The target is an HTH araC/xylS-type domain-containing protein from Bacteroidota.

Target sequence: MAKQRFYHLDVPIEKTKLYDIPALEKAKQIIEKDPSEHFFISTLAEKVGLNEFKLKVGFRELFRTSPYQYLVQLRLQQAKSLLEDTDLTINEIADSVGFKSYNGFSTTFKKVYKISPTHYRKMA

Starting nanobody, numbered sequentially along the chain: QVQLQESGGGLVQPGGSLRLSCAASGTTFRNSVLGWYRQAPGKERELVASILASGRALYAESVEGRFTISRDNVKNTLYLQMNSLKPEDTAMYYCRDFLRDSWGQGTQVTVSS

All structures and binding effects described here are computed predictions, not measurements.

The first candidate carries the nanobody mutations p.Tyr59Asn + p.Phe98Tyr. Tyr59 in CDR2 only grazes target Leu18, while Phe98 in CDR3 rests against target Ile21, Glu25 and Leu62. The pair is expected to enhance affinity, and the candidate becomes the parent sequence. Both new residues keep the old contacts, and binder Val33 now also reaches target Glu61. Neither mutation can be credited alone.

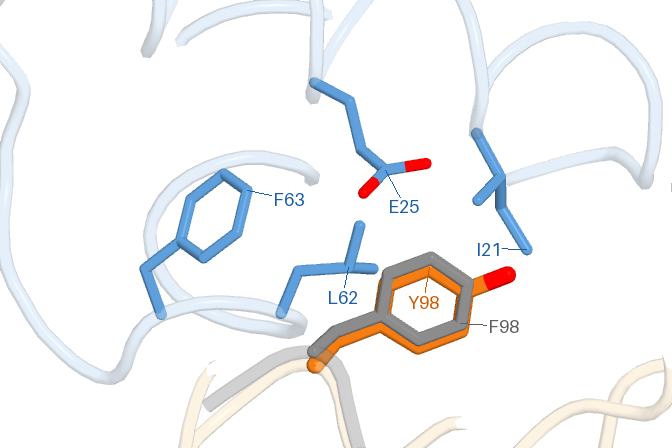
The p.Phe98Tyr site, with the old side chain gray, the new one orange, and target Ile21, Glu25, Leu62 and Phe63 blue. Dashes in these pictures mark polar contacts in a single prediction; the text goes by what most predictions agree on, which may be fewer bonds.

In CDR2, p.Leu52His + p.Arg56Trp replaces a leucine lying against target Glu61 and an arginine that contacts target Lys15 and hydrogen-bonds to the Thr16 backbone. The predicted effect is strongly negative. No reliable bound arrangement emerges, so loss of the arginine's hydrogen bond is only a possible cause.

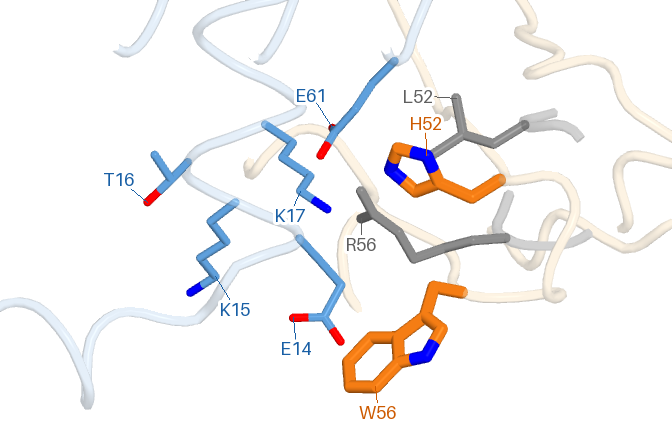
Mutations p.Leu52His + p.Arg56Trp with target Lys15, Thr16 and Glu61.

With p.Leu58Val + p.Leu99Met, two leucines change: Leu58 covers target Lys17 and Leu18, and Leu99 meets target Phe63 and Arg64. Though chemically conservative, the combination is predicted to be severely damaging. The nanobody cannot be placed with confidence, leaving no contacts to explain why.

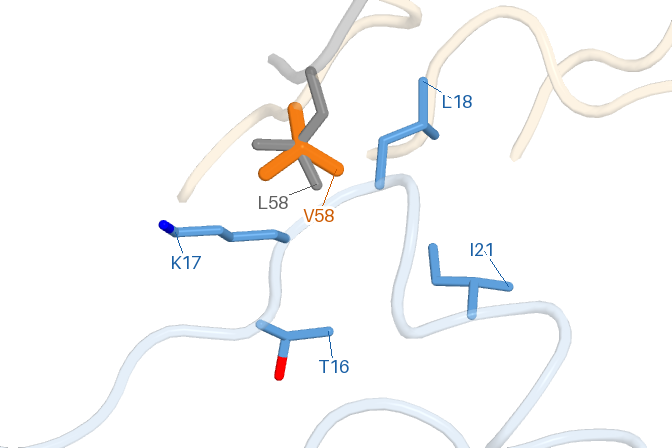
Mutation p.Leu58Val beside target Lys17, Leu18 and Ile21.

In CDR1, p.Val33Ala trims a side chain touching target Glu61 and Leu62. It is predicted to be advantageous and joins the parent sequence. Ala33 keeps only the Leu62 contact. Binder Arg56 gains a salt bridge to target Glu61, binder Tyr98 takes over target Phe63 from Leu99, and binder Leu58 releases target Lys17. The smaller residue may let the neighboring loops settle more favorably.

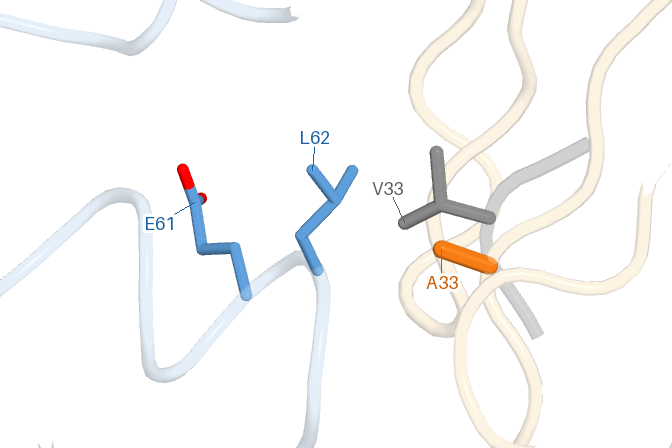
Mutation p.Val33Ala with target Glu61 and Leu62.

The candidate p.Tyr98Phe + p.Asp101Arg alters CDR3. Tyr98 contacts target Ile21, Glu25, Leu62 and Phe63, while Asp101 forms a salt bridge with target Lys28 but sits near the like-charged Glu32. The pair is expected to reduce affinity sharply. Arg101 bridges to Glu32 and now faces Lys28, and the Phe63 contact passes from position 98 to binder Leu99. Pairing with Lys28 may matter more than pairing with Glu32, although this candidate does not separate the mutations.

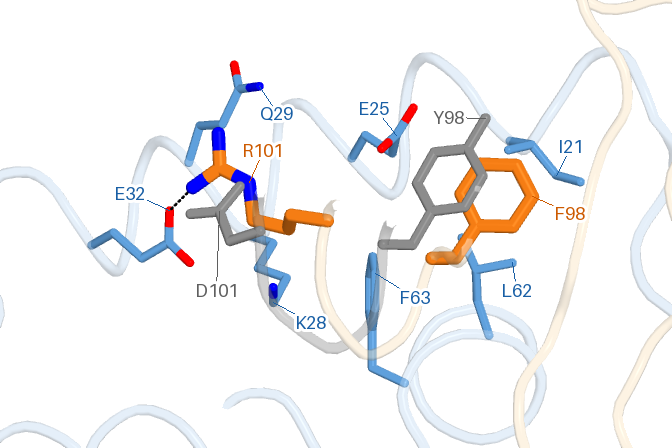
Mutations p.Tyr98Phe + p.Asp101Arg with target Ile21, Glu25, Lys28, Glu32 and Leu62.

Mutation p.Leu52Thr puts a shorter, polar residue where leucine leans on target Glu61. The predicted effect is negative. Thr52 scarcely reaches the glutamate, suggesting that leucine's longer nonpolar side chain provides useful packing.

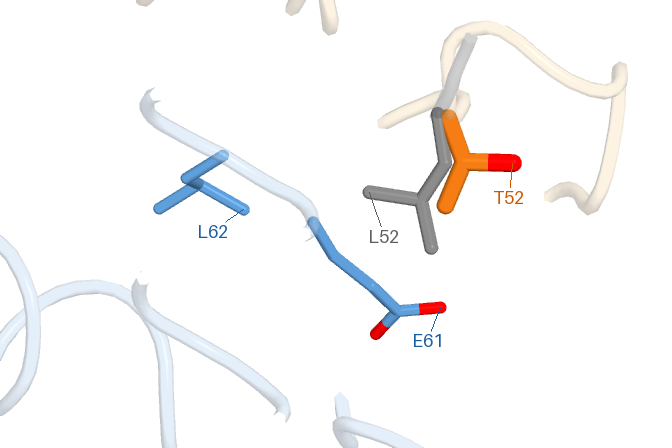
Mutation p.Leu52Thr near target Glu61 and Leu62.

The reversion p.Asn59Tyr acts where asparagine just brushes target Leu18. Predicted affinity is essentially unchanged, and the parent sequence keeps Asn59. Tyrosine makes equally little contact, which fits a peripheral position.

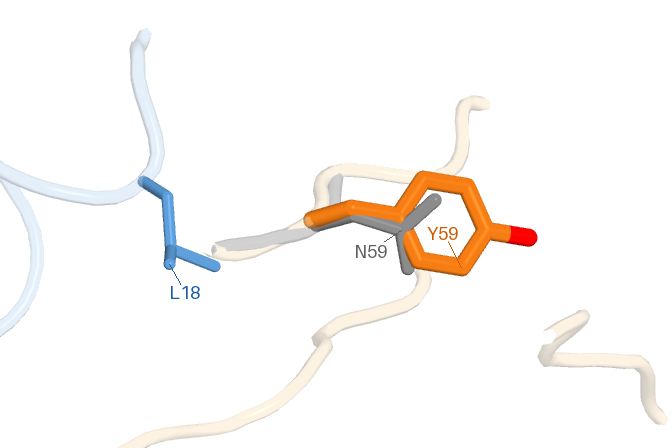
Mutation p.Asn59Tyr and target Leu18.

In CDR2, p.Ala53Val enlarges a residue in marginal contact with target Arg64. It is predicted to be tolerated, without clear benefit, and is not kept. Val53 contacts target Glu61 and Arg64 and forms a backbone-to-backbone hydrogen bond with Glu61. Binder Asn31 and Leu52 also reach target Arg64 and Thr16, respectively. Why the added contacts bring no gain is unclear.

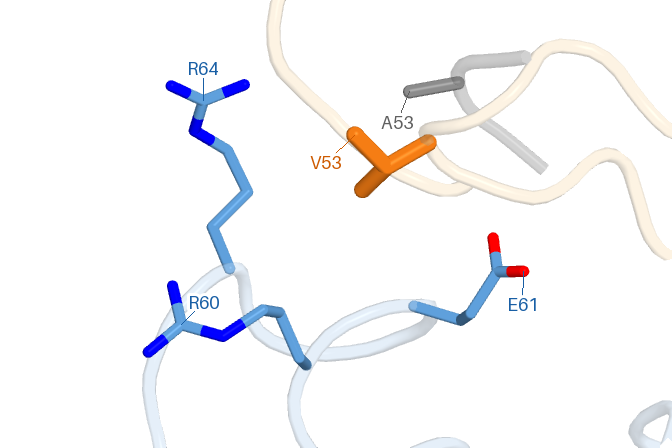
Mutation p.Ala53Val with target Arg60, Glu61 and Arg64.

Mutation p.Leu58Thr changes the leucine seated against target Leu18. A large loss of affinity is predicted. Thr58 still touches Leu18, while binder Arg56 now lies near the like charge of target Lys15. A small polar side chain is probably a poor partner for this hydrophobic spot, and repulsion may add to the cost.

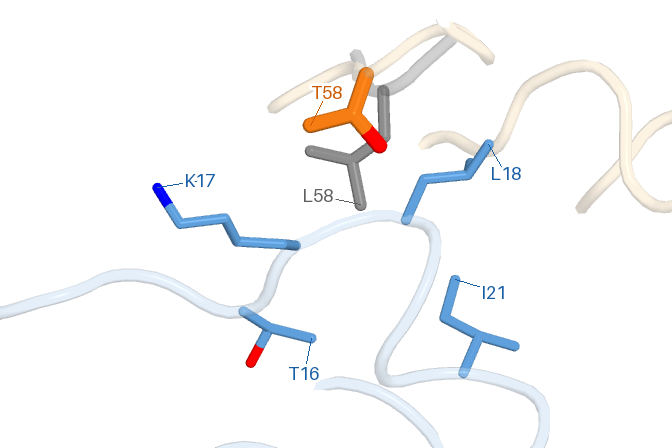
Mutation p.Leu58Thr beside target Lys17, Leu18 and Ile21.

On its own, p.Tyr98Phe removes the hydroxyl from the ring lying across target Ile21, Glu25, Leu62 and Phe63. The predicted effect is about neutral, and Tyr98 stays. Phe98 gives up Phe63, which binder Leu99 picks up. The hydroxyl thus seems dispensable, pointing to p.Asp101Arg as the main liability in the earlier pair.

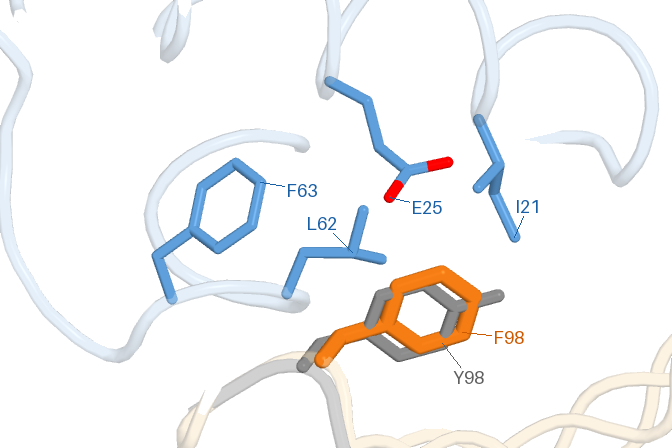
Mutation p.Tyr98Phe among target Ile21, Glu25, Leu62 and Phe63.

With p.Ala33Asn, an amide replaces the alanine touching target Leu62. This is predicted to be highly damaging. Asn33 nevertheless hydrogen-bonds to the backbone of target Glu61 and Leu62, and the backbone of binder Asn31 bonds to target Arg64. These bonds may not repay the burial of a larger, polar group, and alanine's advantage over valine also suggests limited room.

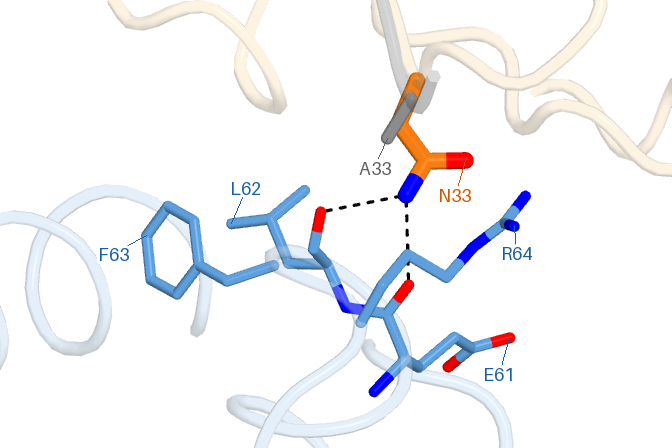
Mutation p.Ala33Asn with target Glu61, Leu62 and Arg64.

The candidate p.Leu52Thr + p.Leu99Phe changes the leucines contacting target Glu61 and Arg64, respectively. It is expected to reduce affinity greatly. Thr52 again nearly loses Glu61, while Phe99 stays against Arg64. Since p.Leu52Thr alone costs less, the rigid aromatic ring probably adds a penalty, though its contacts do not show how.

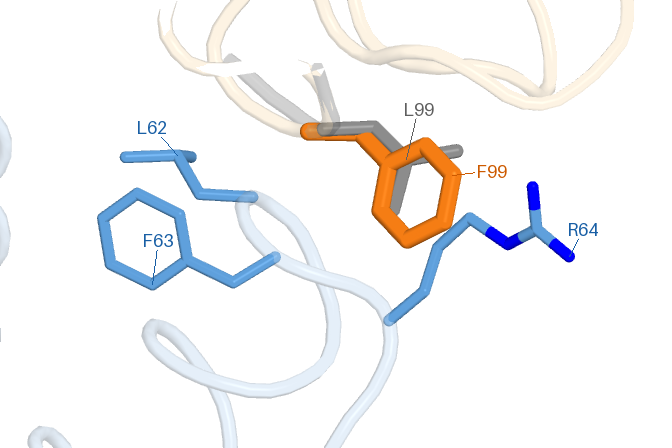
Mutation p.Leu99Phe near target Leu62, Phe63 and Arg64.

Larger side chains arrive with p.Leu52Arg + p.Tyr98Trp, replacing the leucine on target Glu61 and the tyrosine on target Ile21, Glu25, Leu62 and Phe63. The predicted effect is strongly negative. Crowding is plausible, but the modelled complex is too uncertain to show it.

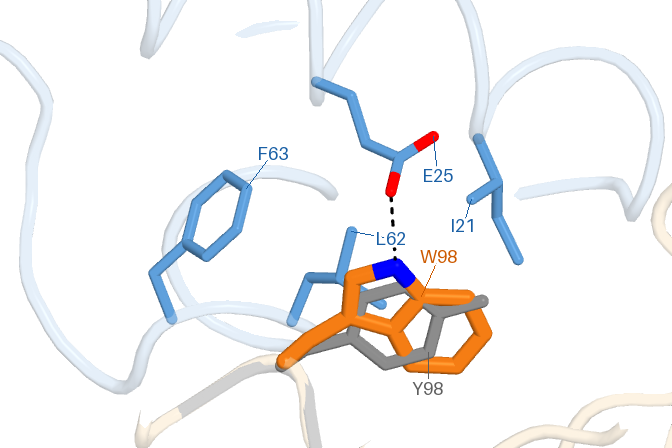
Mutation p.Tyr98Trp with target Ile21, Glu25, Leu62 and Phe63.

The pair p.Leu58Tyr + p.Tyr98Thr adds a ring where leucine meets target Leu18 and removes the one spanning target Ile21, Glu25, Leu62 and Phe63. Affinity is expected to fall steeply. No dependable binding mode is found, perhaps because two hydrophobic contacts change shape at once.

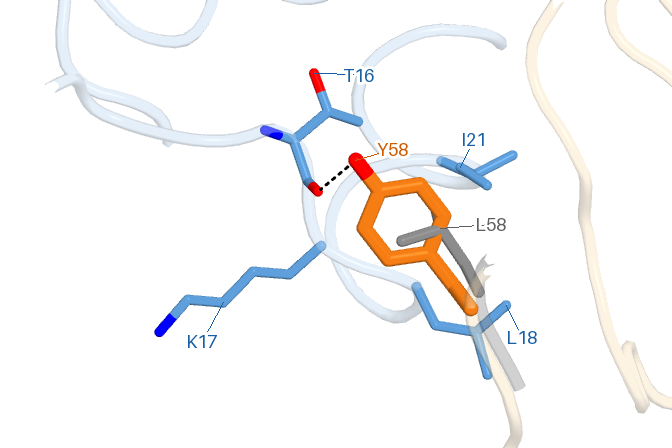
Mutation p.Leu58Tyr beside target Lys17, Leu18 and Ile21.

At the same sites, p.Leu58Arg + p.Tyr98Gln puts a charge in place of the leucine on target Leu18 and an amide in place of the ring on the target's Ile21 and Leu62 patch. This is predicted to be severely damaging. The nanobody's placement is again uncertain, but polar groups would plausibly suit these largely nonpolar surfaces poorly.

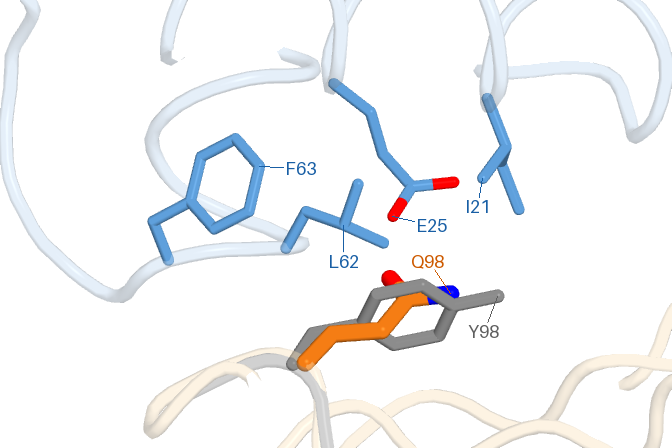
Mutation p.Tyr98Gln, overlaid on the parent's pose, with target Ile21, Glu25, Leu62 and Phe63.

In p.Leu52Ala + p.Leu99Phe, the residue against target Glu61 shrinks and the one against target Arg64 grows. A large reduction in affinity is expected. Ala52 hardly meets Glu61, and Phe99 leaves Arg64 and only skims target Leu62 and Phe63. Binder Leu58 regains target Lys17, apparently too little to offset the lost packing.

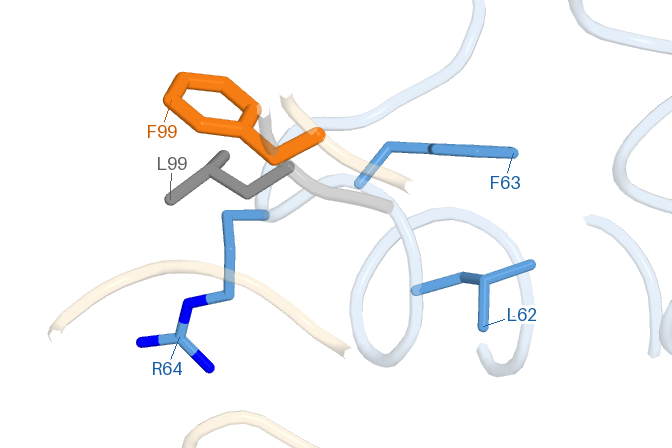
Mutation p.Leu99Phe with target Leu62, Phe63 and Arg64.

Mutation p.Leu52Asn swaps the leucine on target Glu61 for a polar residue of similar size. The predicted effect is negative. Asn52 keeps the contact and adds a hydrogen bond to Glu61, while binder Leu58 reaches target Lys17. Taken with the threonine result, this suggests that nonpolar surface is worth more here than a polar partner for the glutamate.

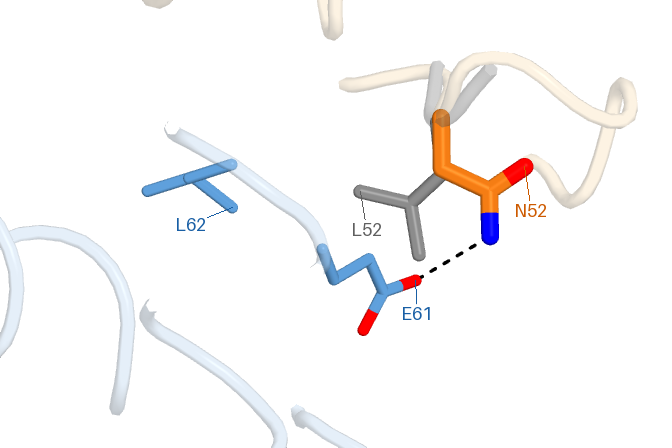
Mutation p.Leu52Asn near target Glu61 and Leu62.

The best design overall carries p.Val33Ala + p.Tyr59Asn + p.Phe98Tyr. These mutations together are expected to enhance affinity over the starting nanobody, and the interface is modelled with moderate confidence.

Final sequence: QVQLQESGGGLVQPGGSLRLSCAASGTTFRNSALGWYRQAPGKERELVASILASGRALNAESVEGRFTISRDNVKNTLYLQMNSLKPEDTAMYYCRDYLRDSWGQGTQVTVSS

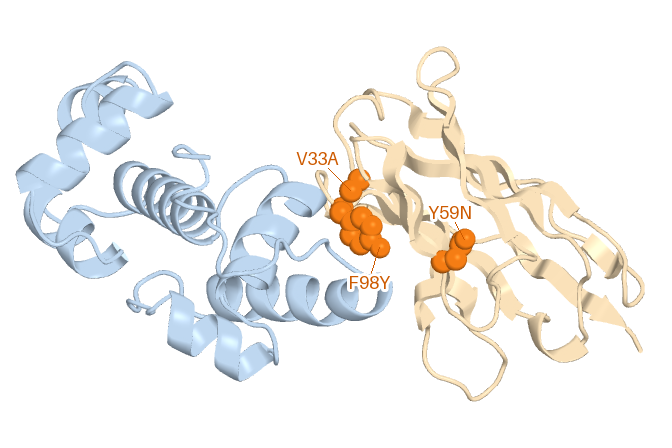
The final complex, with the target pale blue, the nanobody pale orange and side chains that differ from the start as orange spheres.

The predictions favor a binder that covers target Leu18, Ile21, Leu62 and Phe63 with well-fitted, largely nonpolar side chains. Single mutations support a small alanine at binder position 33 and leucines at 52 and 58. Tyrosine and phenylalanine serve about equally at 98, while the case for Leu99 against target Arg64 rests on paired mutations. Positions 53 and 59 tolerate the alternatives tried.

Around this core, the predictions favor keeping binder Asp101 opposite target Lys28. Binder Arg56 engages target Lys15, Thr16 and Glu61, but is never changed alone. Binder Tyr37 and Arg96 make polar contacts with target Glu25, and binder Leu47 covers target Leu18 and Ile21, though all three remain untested. The changes to avoid are polar replacements at 33, 52 and 58, charge reversal at 101 and, probably, phenylalanine at 99. An added hydrogen bond is not enough to improve predicted affinity on this surface.